Nanobody design against a Methylomusa anaerophila plasmid stabilisation system protein

The target is a plasmid stabilisation system protein from Methylomusa anaerophila, possibly a single domain of it. The site spans a strand near its N terminus and the two helices that follow.

Target sequence: MVRYKLLIRKGALRQLESIVDYIAQDRPQVAQLQADKILDTIQLLDEFPFMGPITRDPKLAKKNYRVLPVEEYLVLYLINEDEDTVIVERILSAKQYSYYL

Starting nanobody (VHH): QVQLVESGGGLVQAGGSLRLSCAASRRLSPDDFMAWFRQAPGKEREFVAKIIISFGYPTYGDSVKGRFTISRDNAEYLVYLQMDSLKPEDTAVYYCAASNDPAWLNREDGYDYWGQGTQVTVSS

Structure prediction before any mutation:
């Protein structure tokens, strides 16, 4: 079984932090559960890097971007197969970016 | 280059508590990840816990969830592992680890820097 290295871009980490901070203003326990679910789902990409389908956005699909929905959010990522590396590029609102799905 | 030094290990009876500390030789970047691993004799290093320094968000291995707490100092160059309800199975050398890149891994190959380790022994 090939295990992939996972990189999370600094921009994606800031997007996650912003999502959690926004939710936590009113619902701090929900914010924690949401962060747990997003990060646990990203962790699966080390064993199952291809579980997210190629995005439906034509420009990003040409660059082999994959999208992984996690409840109200999505994880946009790339796979570098030559280096066995998954790169998480963005963590976004699924409502604002539903056309990626 | 970062040097990591663990402290706080020792002998404790089952059900007891210990707090480990990991000191870094320089201030860690807010985007850095810090982790604890442990290794019992004859076994591979096992992921224990990790934390995103800037966010302060922790994750835990299944065997320690609910009993161990990872945290960071406000100065962002000390990381702690509070170990409660210790069991003989927790006996191991505990290592802190850090990475140059924002690698989000539960595996040792995601980390570039390692401390020398501190022994934790839990007697029954």
């Amino acid at each position: 079984m090939v295990r992939y290295k996972l990189l999370i871009r600094k921009g994606a980490l800031r997007q996650l932090e912003s999502i959690v901070d926004y939710i936590a203003q009113d619902r701090p326990q929900v914010a924690q559960l949401q962060a747990d679910k997003i990060l646990d789902t990203i962790q699966l990409l080390d064993e199952f890097p291809f579980m997210g389908p190629i995005t439906r956005d034509p420009k990003l699909a040409k660059k082999n971007y994959r999208v992984l929905p996690v409840e109200e959010y999505l994880v946009l990522y790339l796979i570098n197969e030559d280096e066995d590396t998954v790169i998480v590029e963005r963590i976004l609102s699924a409502k604002q970016y539903s056309y990626y799905l | 280059q970062v040097q990591l030094v663990e402290s706080g290990g020792g002998l404790v009876q089952a059900g007891g508590s210990l707090r480990l500390s990991c000191a870094a030789s320089r201030r860690l970047s807010p985007d850095d990840f810090m982790a604890w691993f442990r290794q019992a004799p004859g076994k591979e290093r096992e992921f224990v816990a990790k934390i995103i320094i800037s966010f302060g968000y922790p994750t835990y291995g299944d065997s320690v969830k609910g009993r161990f707490t990872i945290s960071r100092d406000n100065a962002e160059y000390l990381v702690y592992l509070q170990m409660d309800s210790l069991k003989p199975e927790d006996t191991a050398v505990y290592y802190c680890a850090a990475s140059n890149d924002p690698a989000w891994l539960n595996r040792e190959d995601g980390y570039d820097y390692w401390g020398q380790g501190t022994q934790v022994t839990v007697s029954s």

All structures and outcomes here come from computer predictions of the complex, and none is measured. Residues are numbered sequentially along each chain, without an antibody numbering scheme. Each variant is built on the best design so far and compared with it.

The first variant is D31W/Y57E/R107Q. The binder's Asp31 (CDR1) rests on target Lys10, Tyr57 (CDR2) lies on Gln32, Ala35 and Leu39 and hydrogen-bonds to Asp36, and Arg107 (CDR3) pairs with Asp46 near the like-charged Arg3. The set is predicted to weaken binding. No reliable complex emerges. Glutamate near target Asp36 and the lost salt bridge are both plausible causes.

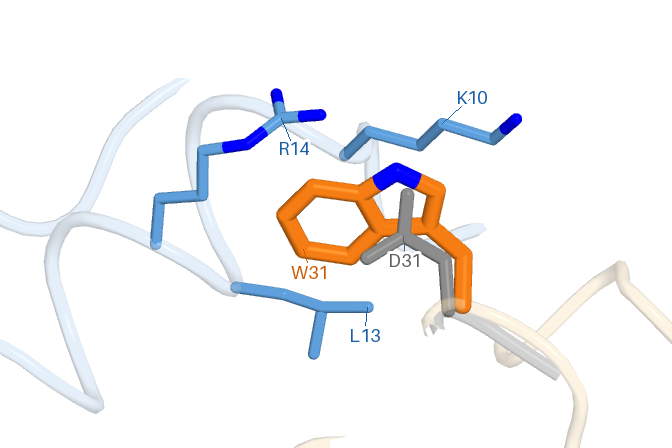
D31W laid onto the earlier pose beside target Lys10, Leu13 and Arg14, with the old side chain gray, the new one orange and target residues blue. Here and below, any dashes link polar atoms that lie close in one sampled model; only those that persist from model to model count as bonds in the text.

In F33I/L105I/N106G, the binder's Phe33 (CDR1) starts against target Leu13, while in CDR3 Leu105 meets Leu6 and Asn106 grazes Gln43. This variant is less likely to bind, by the model, which cannot place it with confidence. The isoleucines keep hydrophobic character but may fit poorly, and glycine may loosen the loop.

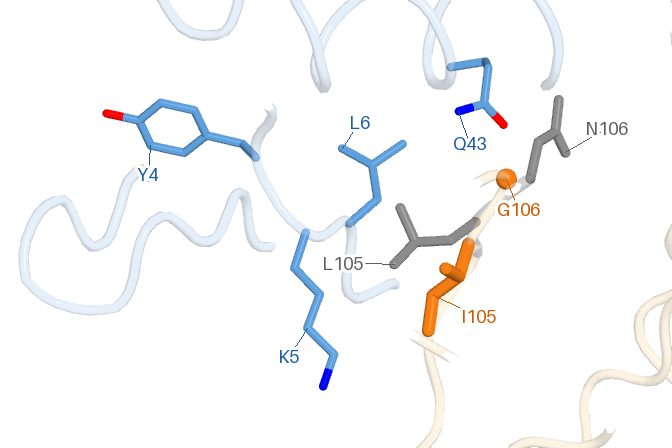
L105I and N106G with target Tyr4, Lys5, Leu6 and Gln43.

D31G removes the binder side chain that rests on target Lys10. Predicted binding is about unchanged. Gly31 only brushes Leu13, while the binder's Pro102 picks up Lys10 and Trp104 hydrogen-bonds to the Leu39 backbone. The aspartate seems dispensable in this pose.

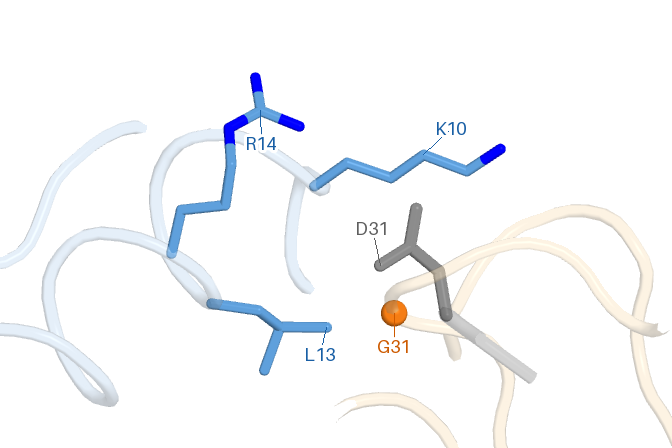
D31G with target Lys10, Leu13 and Arg14.

F33Y/F55M alters two binder phenylalanines, Phe33 on target Leu13 and Phe55 (CDR2) on Leu16, Glu17 and Val20. The model expects weaker binding and finds no dependable pose. A hydroxyl beside Leu13 or a flexible methionine on the helix could be responsible, but the two are not separated.

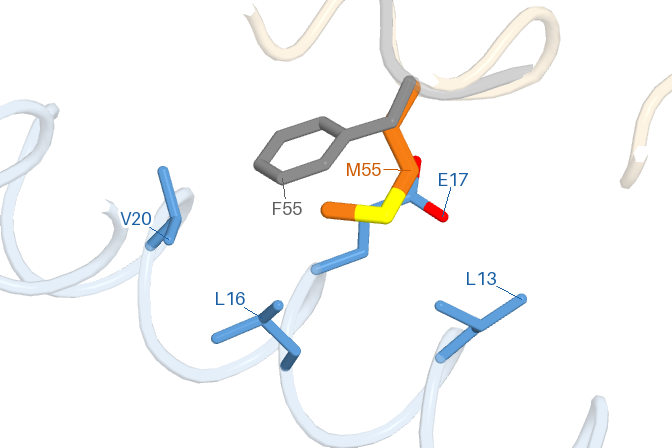
F55M with target Leu13, Leu16, Glu17 and Val20.

Y57P replaces the binder tyrosine that covers target Ala35 and Leu39 and hydrogen-bonds to Gln32 and Asp36. Binding is predicted to weaken, and the complex becomes uncertain. Proline has neither the aromatic surface nor the hydroxyl, and it may also distort CDR2.

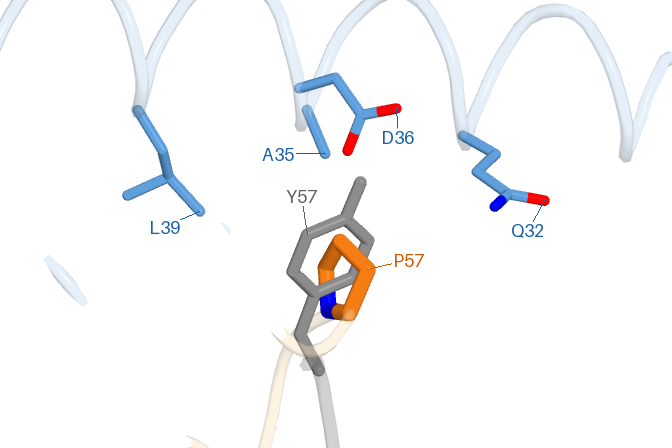
Y57P laid onto the earlier pose, with target Gln32, Ala35, Asp36 and Leu39.

P30G changes a CDR1 proline with no lasting target contact. By the model, the variant is more likely to bind, and it becomes the best design so far. Gly30 also stays off the target, though the binder's Trp104 now packs against Leu6. Added loop freedom may help indirectly, but the contacts do not establish that.

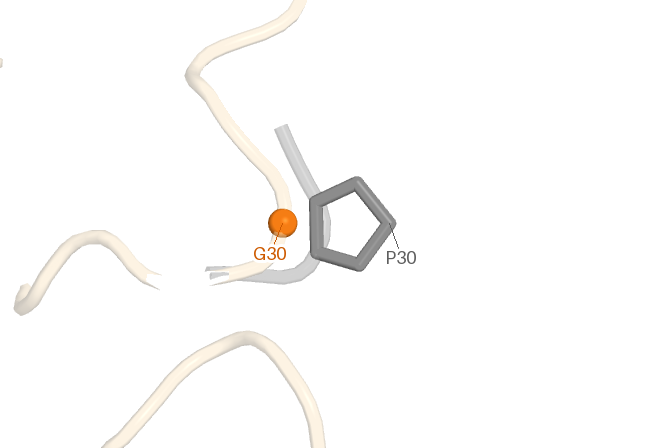
P30G, with no target residue close enough to draw.

S29R/F55L/P102D touches all three binder loops. Ser29 skims target Lys10, Phe55 lies on Leu16 and Glu17, and Pro102 sits against Ile8, bonded to it backbone to backbone. Together the mutations are predicted to strengthen binding, and all are kept. The pose shifts. Asp102 lies along target Leu7 and Arg9, forming a salt bridge with Arg9 and a hydrogen bond to the Lys10 backbone. Leu55 keeps the helix contacts and adds a backbone hydrogen bond to Gln32, while Arg29 makes no regular contact. Binder Asp31 now pairs with target Arg14 and Tyr57 bonds to Asp40, as Phe33 leaves Leu13 and Lys50 leaves Gln43. Acids suit this basic stretch of the target, though no mutation can be credited from this variant alone.

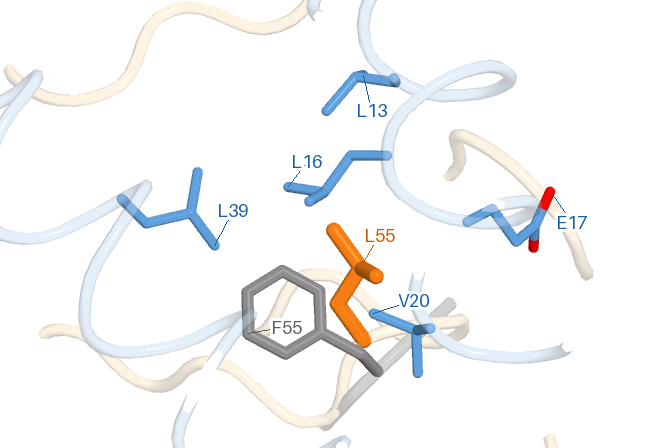
F55L, the old binder laid onto the new pose, with target Leu13, Leu16, Glu17, Val20 and Leu39.

A103L enlarges a CDR3 residue whose backbone hydrogen-bonds to that of target Ile8. The model rates binding as more likely, so the leucine is carried forward. The backbone bond persists, the side chain reaches Ile8 and Leu13, and the binder's Leu55 gains Val20. Extra hydrophobic contact is a plausible source of the gain.

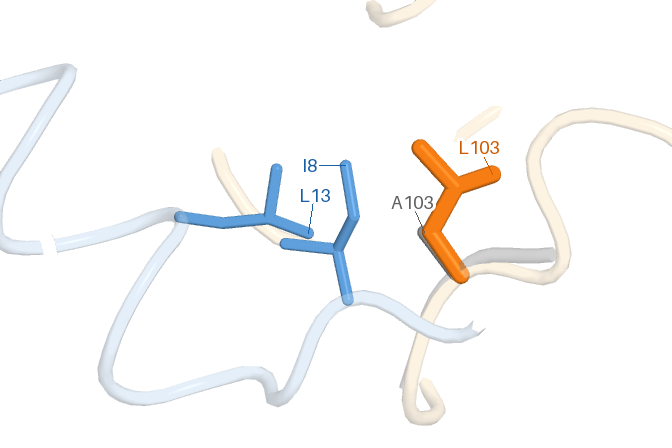
A103L with target Ile8 and Leu13.

D102A trims the binder aspartate that pairs with target Arg9 and bonds to the Lys10 backbone. This is predicted to weaken binding sharply. Ala102 only grazes Leu6, Leu7 and Ile8, and the pose moves, restoring some starting contacts but breaking the bridge from binder Asp31 to target Arg14. The carboxylate at 102 appears to anchor the newer pose.

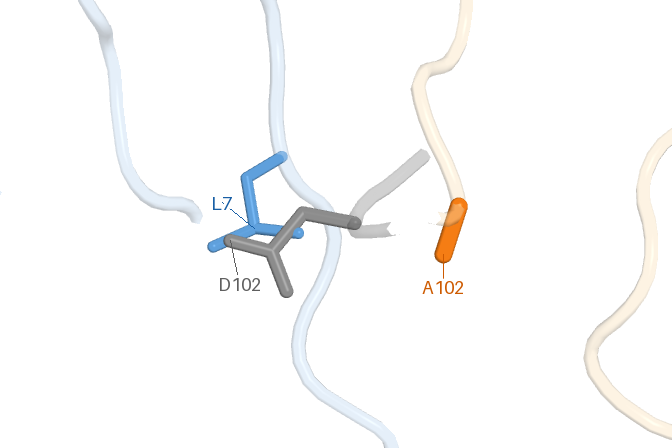
D102A, the old binder laid onto the new pose, with target Leu7.

I52P/L55A acts on CDR2, where Ile52 lightly meets target Leu39 and Leu55 covers Leu16 and Val20. The pair is far less likely to bind, by the model, and yields no trustworthy pose. Alanine is probably too short for the hydrophobic patch, and proline may bend the loop.

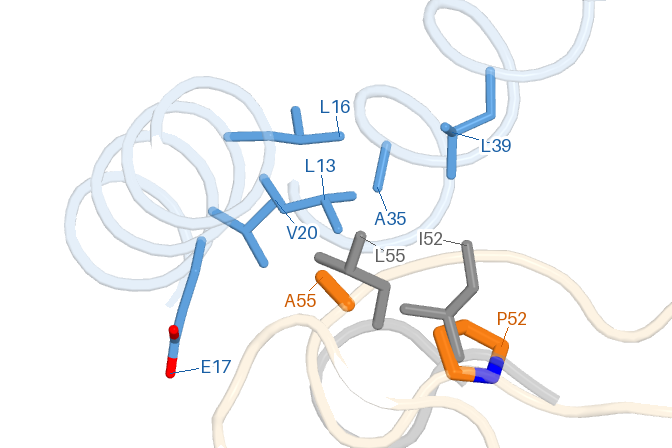
L55A and I52P laid onto the earlier pose, with target Leu13, Leu16, Glu17, Val20, Ala35 and Leu39.

D102F/N106R replaces the binder's partner for target Arg9 along with Asn106, which now hydrogen-bonds to the Tyr4 and Leu6 backbone and lies against Lys5. Predicted binding falls steeply, with no convincing complex. Phenylalanine cannot form the salt bridge, and arginine would bring positive charge close to Lys5.

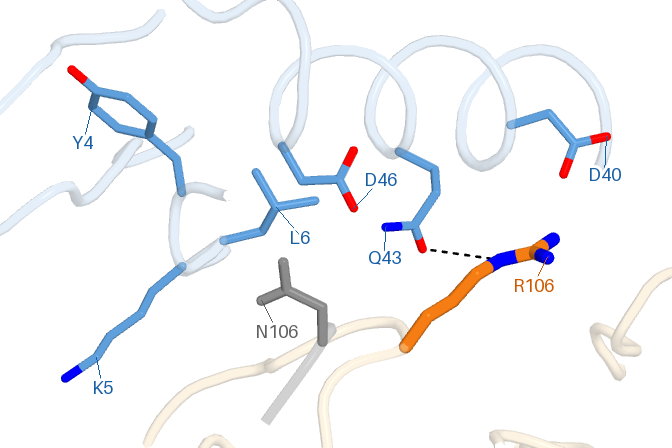
N106R with target Tyr4, Lys5, Leu6, Asp40, Gln43 and Asp46.

D102L/L105Y pairs another substitution opposite target Arg9 with one at binder Leu105, which shares a backbone bond with Leu6 and nestles against Leu6, Ile42 and Gln43. The model finds this variant less likely to bind. In a shifted pose, Leu102 takes up a backbone bond to Ile8, much as proline did, and Tyr105 moves to Tyr4 and Lys5. The new contacts apparently fail to repay the lost salt bridges and leucine packing.

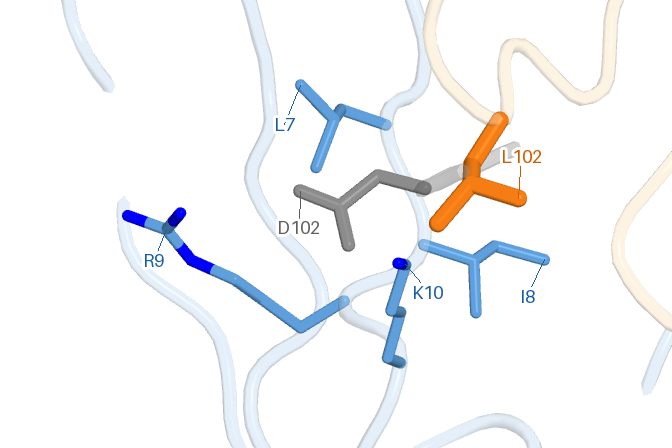
D102L with target Leu7, Ile8, Arg9 and Lys10.

In S54K/Y57I, binder Ser54 starts against target Glu17, and Tyr57 lies on Asp36 and Leu39 with a hydrogen bond to Asp40. Weaker binding is predicted. Lys54 touches Glu17 but also approaches the positive Arg14. Ile57 contacts Ala35 and Leu39 without the Asp40 bond, and binder Leu55 loses its bond to Gln32. Repulsion and lost hydrogen bonds may both contribute.

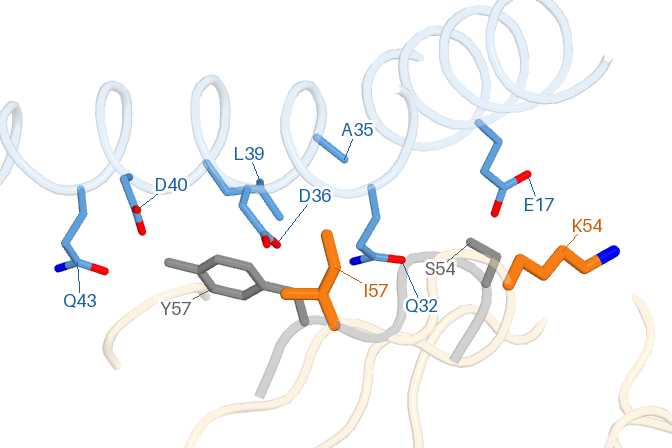
Y57I and S54K with target Glu17, Gln32, Ala35, Asp36, Leu39, Asp40 and Gln43.

D102V puts a branched hydrophobic side chain in place of the binder aspartate that engages target Arg9 and Lys10. By the model, binding becomes much less likely, and no pose is well supported. As with alanine, losing the carboxylate is the probable cause.

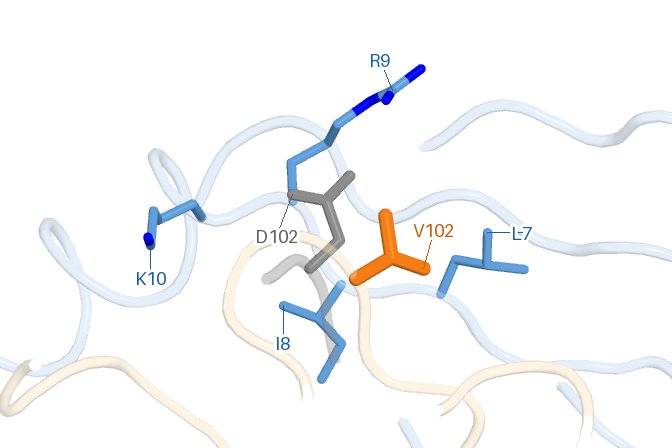
D102V with target Leu7, Ile8, Arg9 and Lys10.

D102W/W104Y changes that same aspartate and the binder's Trp104, which spreads over target Lys5, Leu6, Leu7 and Thr85. The combination is predicted to weaken binding greatly, leaving the placement unresolved. Losing Asp102 could account for this alone, so little is learned about tyrosine at 104.

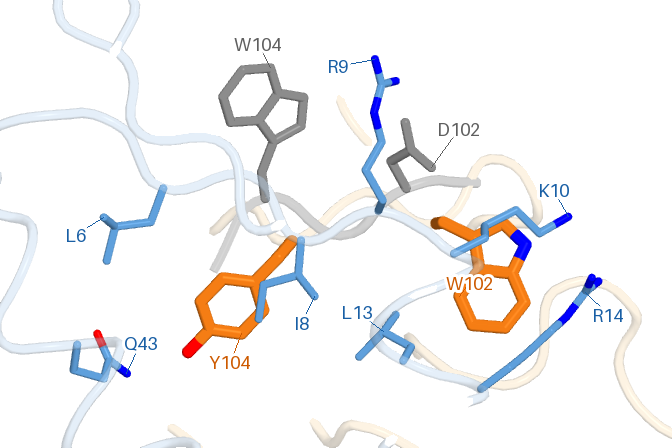
W104Y and D102W laid onto the earlier pose, with target Leu6, Ile8, Arg9, Lys10, Leu13, Arg14 and Gln43.

D31T/D109E exchanges two binder aspartates. Asp31 forms salt bridges with target Lys10 and Arg14, whereas Asp109 in CDR3 has no consistent contact. The variant is more likely to bind, by the model, and becomes the best design so far. Neither new residue holds a steady contact, so the interface does not explain the gain. The salt bridges at 31 seem expendable.

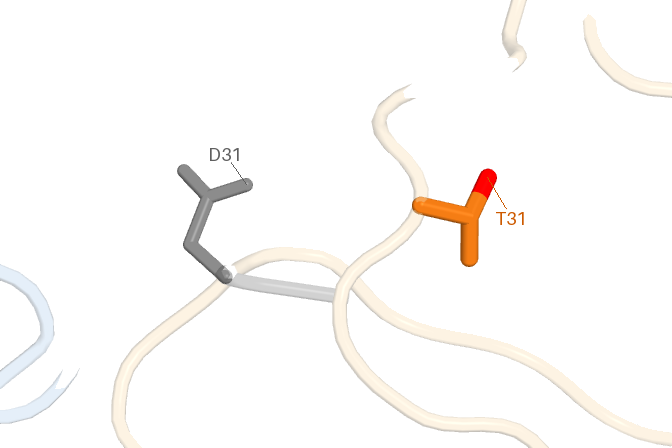
D31T, the old binder laid onto the new pose, with no target residue close enough to draw.

S54G/L103G strips two binder side chains. Ser54 hydrogen-bonds to target Glu17, and Leu103 lies on Ile8 and Leu13. The model predicts stronger binding, and both glycines are kept. Gly54 only skims Glu17, while Gly103 retains the backbone bond to Ile8. Binder Phe33 returns to Leu13 and Tyr57 settles against Asp40, although Arg29 nears the like-charged Lys10. Leucine at 103 outdid alanine, but Phe33 may now take over its cover of Leu13. Neither glycine is tested alone.

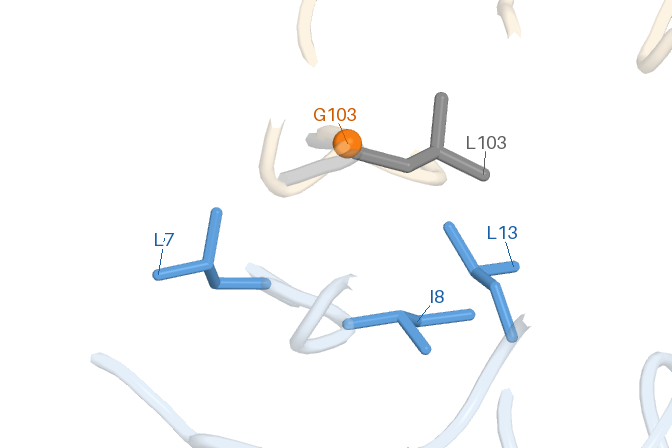
L103G with target Leu7, Ile8 and Leu13.

N100Y changes a CDR3 residue whose backbone hydrogen-bonds to target Lys10. The variant is much less likely to bind, by the model. That bond survives, binder Leu105 loses Gln43, and Arg29 moves away from Lys10. Such small changes hardly explain the drop, though the bulky ring might disturb the loop.

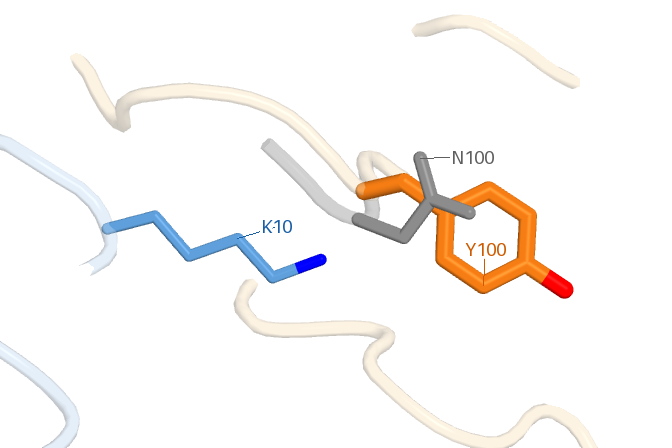
N100Y with target Lys10.

The best design overall is the one produced by S54G/L103G. Relative to the start it carries S29R/P30G/D31T/S54G/F55L/P102D/A103G/D109E. It is predicted to bind far more strongly, and its modelled interface is confident.

Final nanobody: QVQLVESGGGLVQAGGSLRLSCAASRRLRGTDFMAWFRQAPGKEREFVAKIIIGLGYPTYGDSVKGRFTISRDNAEYLVYLQMDSLKPEDTAVYYCAASNDDGWLNREEGYDYWGQGTQVTVSS

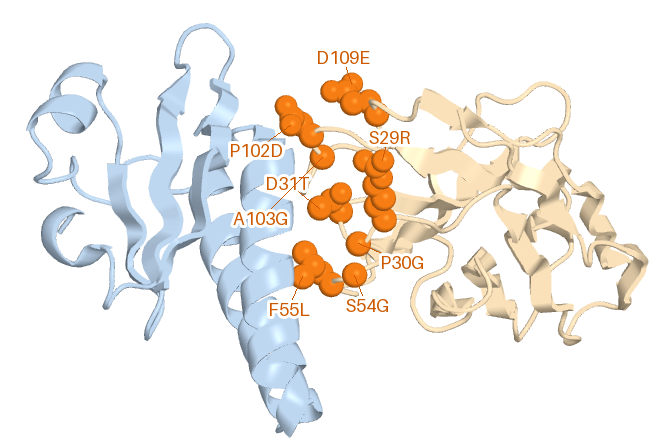
The final complex, with the target pale blue, the binder pale orange and side chains that differ from the start as orange spheres.

The predictions favor a CDR3 that runs along the target's strand, with backbone hydrogen bonds from binder positions 103 and 105 to Ile8 and Leu6. The clearest side-chain preference is aspartate at 102, facing target Arg9. Every hydrophobic replacement tried there lowers predicted binding. Position 103 accepts leucine or glycine, and both keep the backbone bond. Trp104 covers the strand, Leu105 reaches target Leu6, Ile8, Leu39 and Ile42, and Asn106 bonds to the strand's backbone, though these three are changed only in combinations.

On the helices, the model favors phenylalanine at binder position 33 against target Leu13, leucine at 55 over Leu16 and Val20, and tyrosine at 57, which combines packing on Leu39 with a hydrogen bond to Asp40. Small residues suit 30, 31 and 54, with Thr31 lying against target Lys10, Leu13 and Arg14 in the final model. The predictions argue against losing the acid at 102, proline at 57 and tyrosine at 100. With less certainty, they also disfavor proline at 52, alanine at 55 and positive charge at 54 or 106.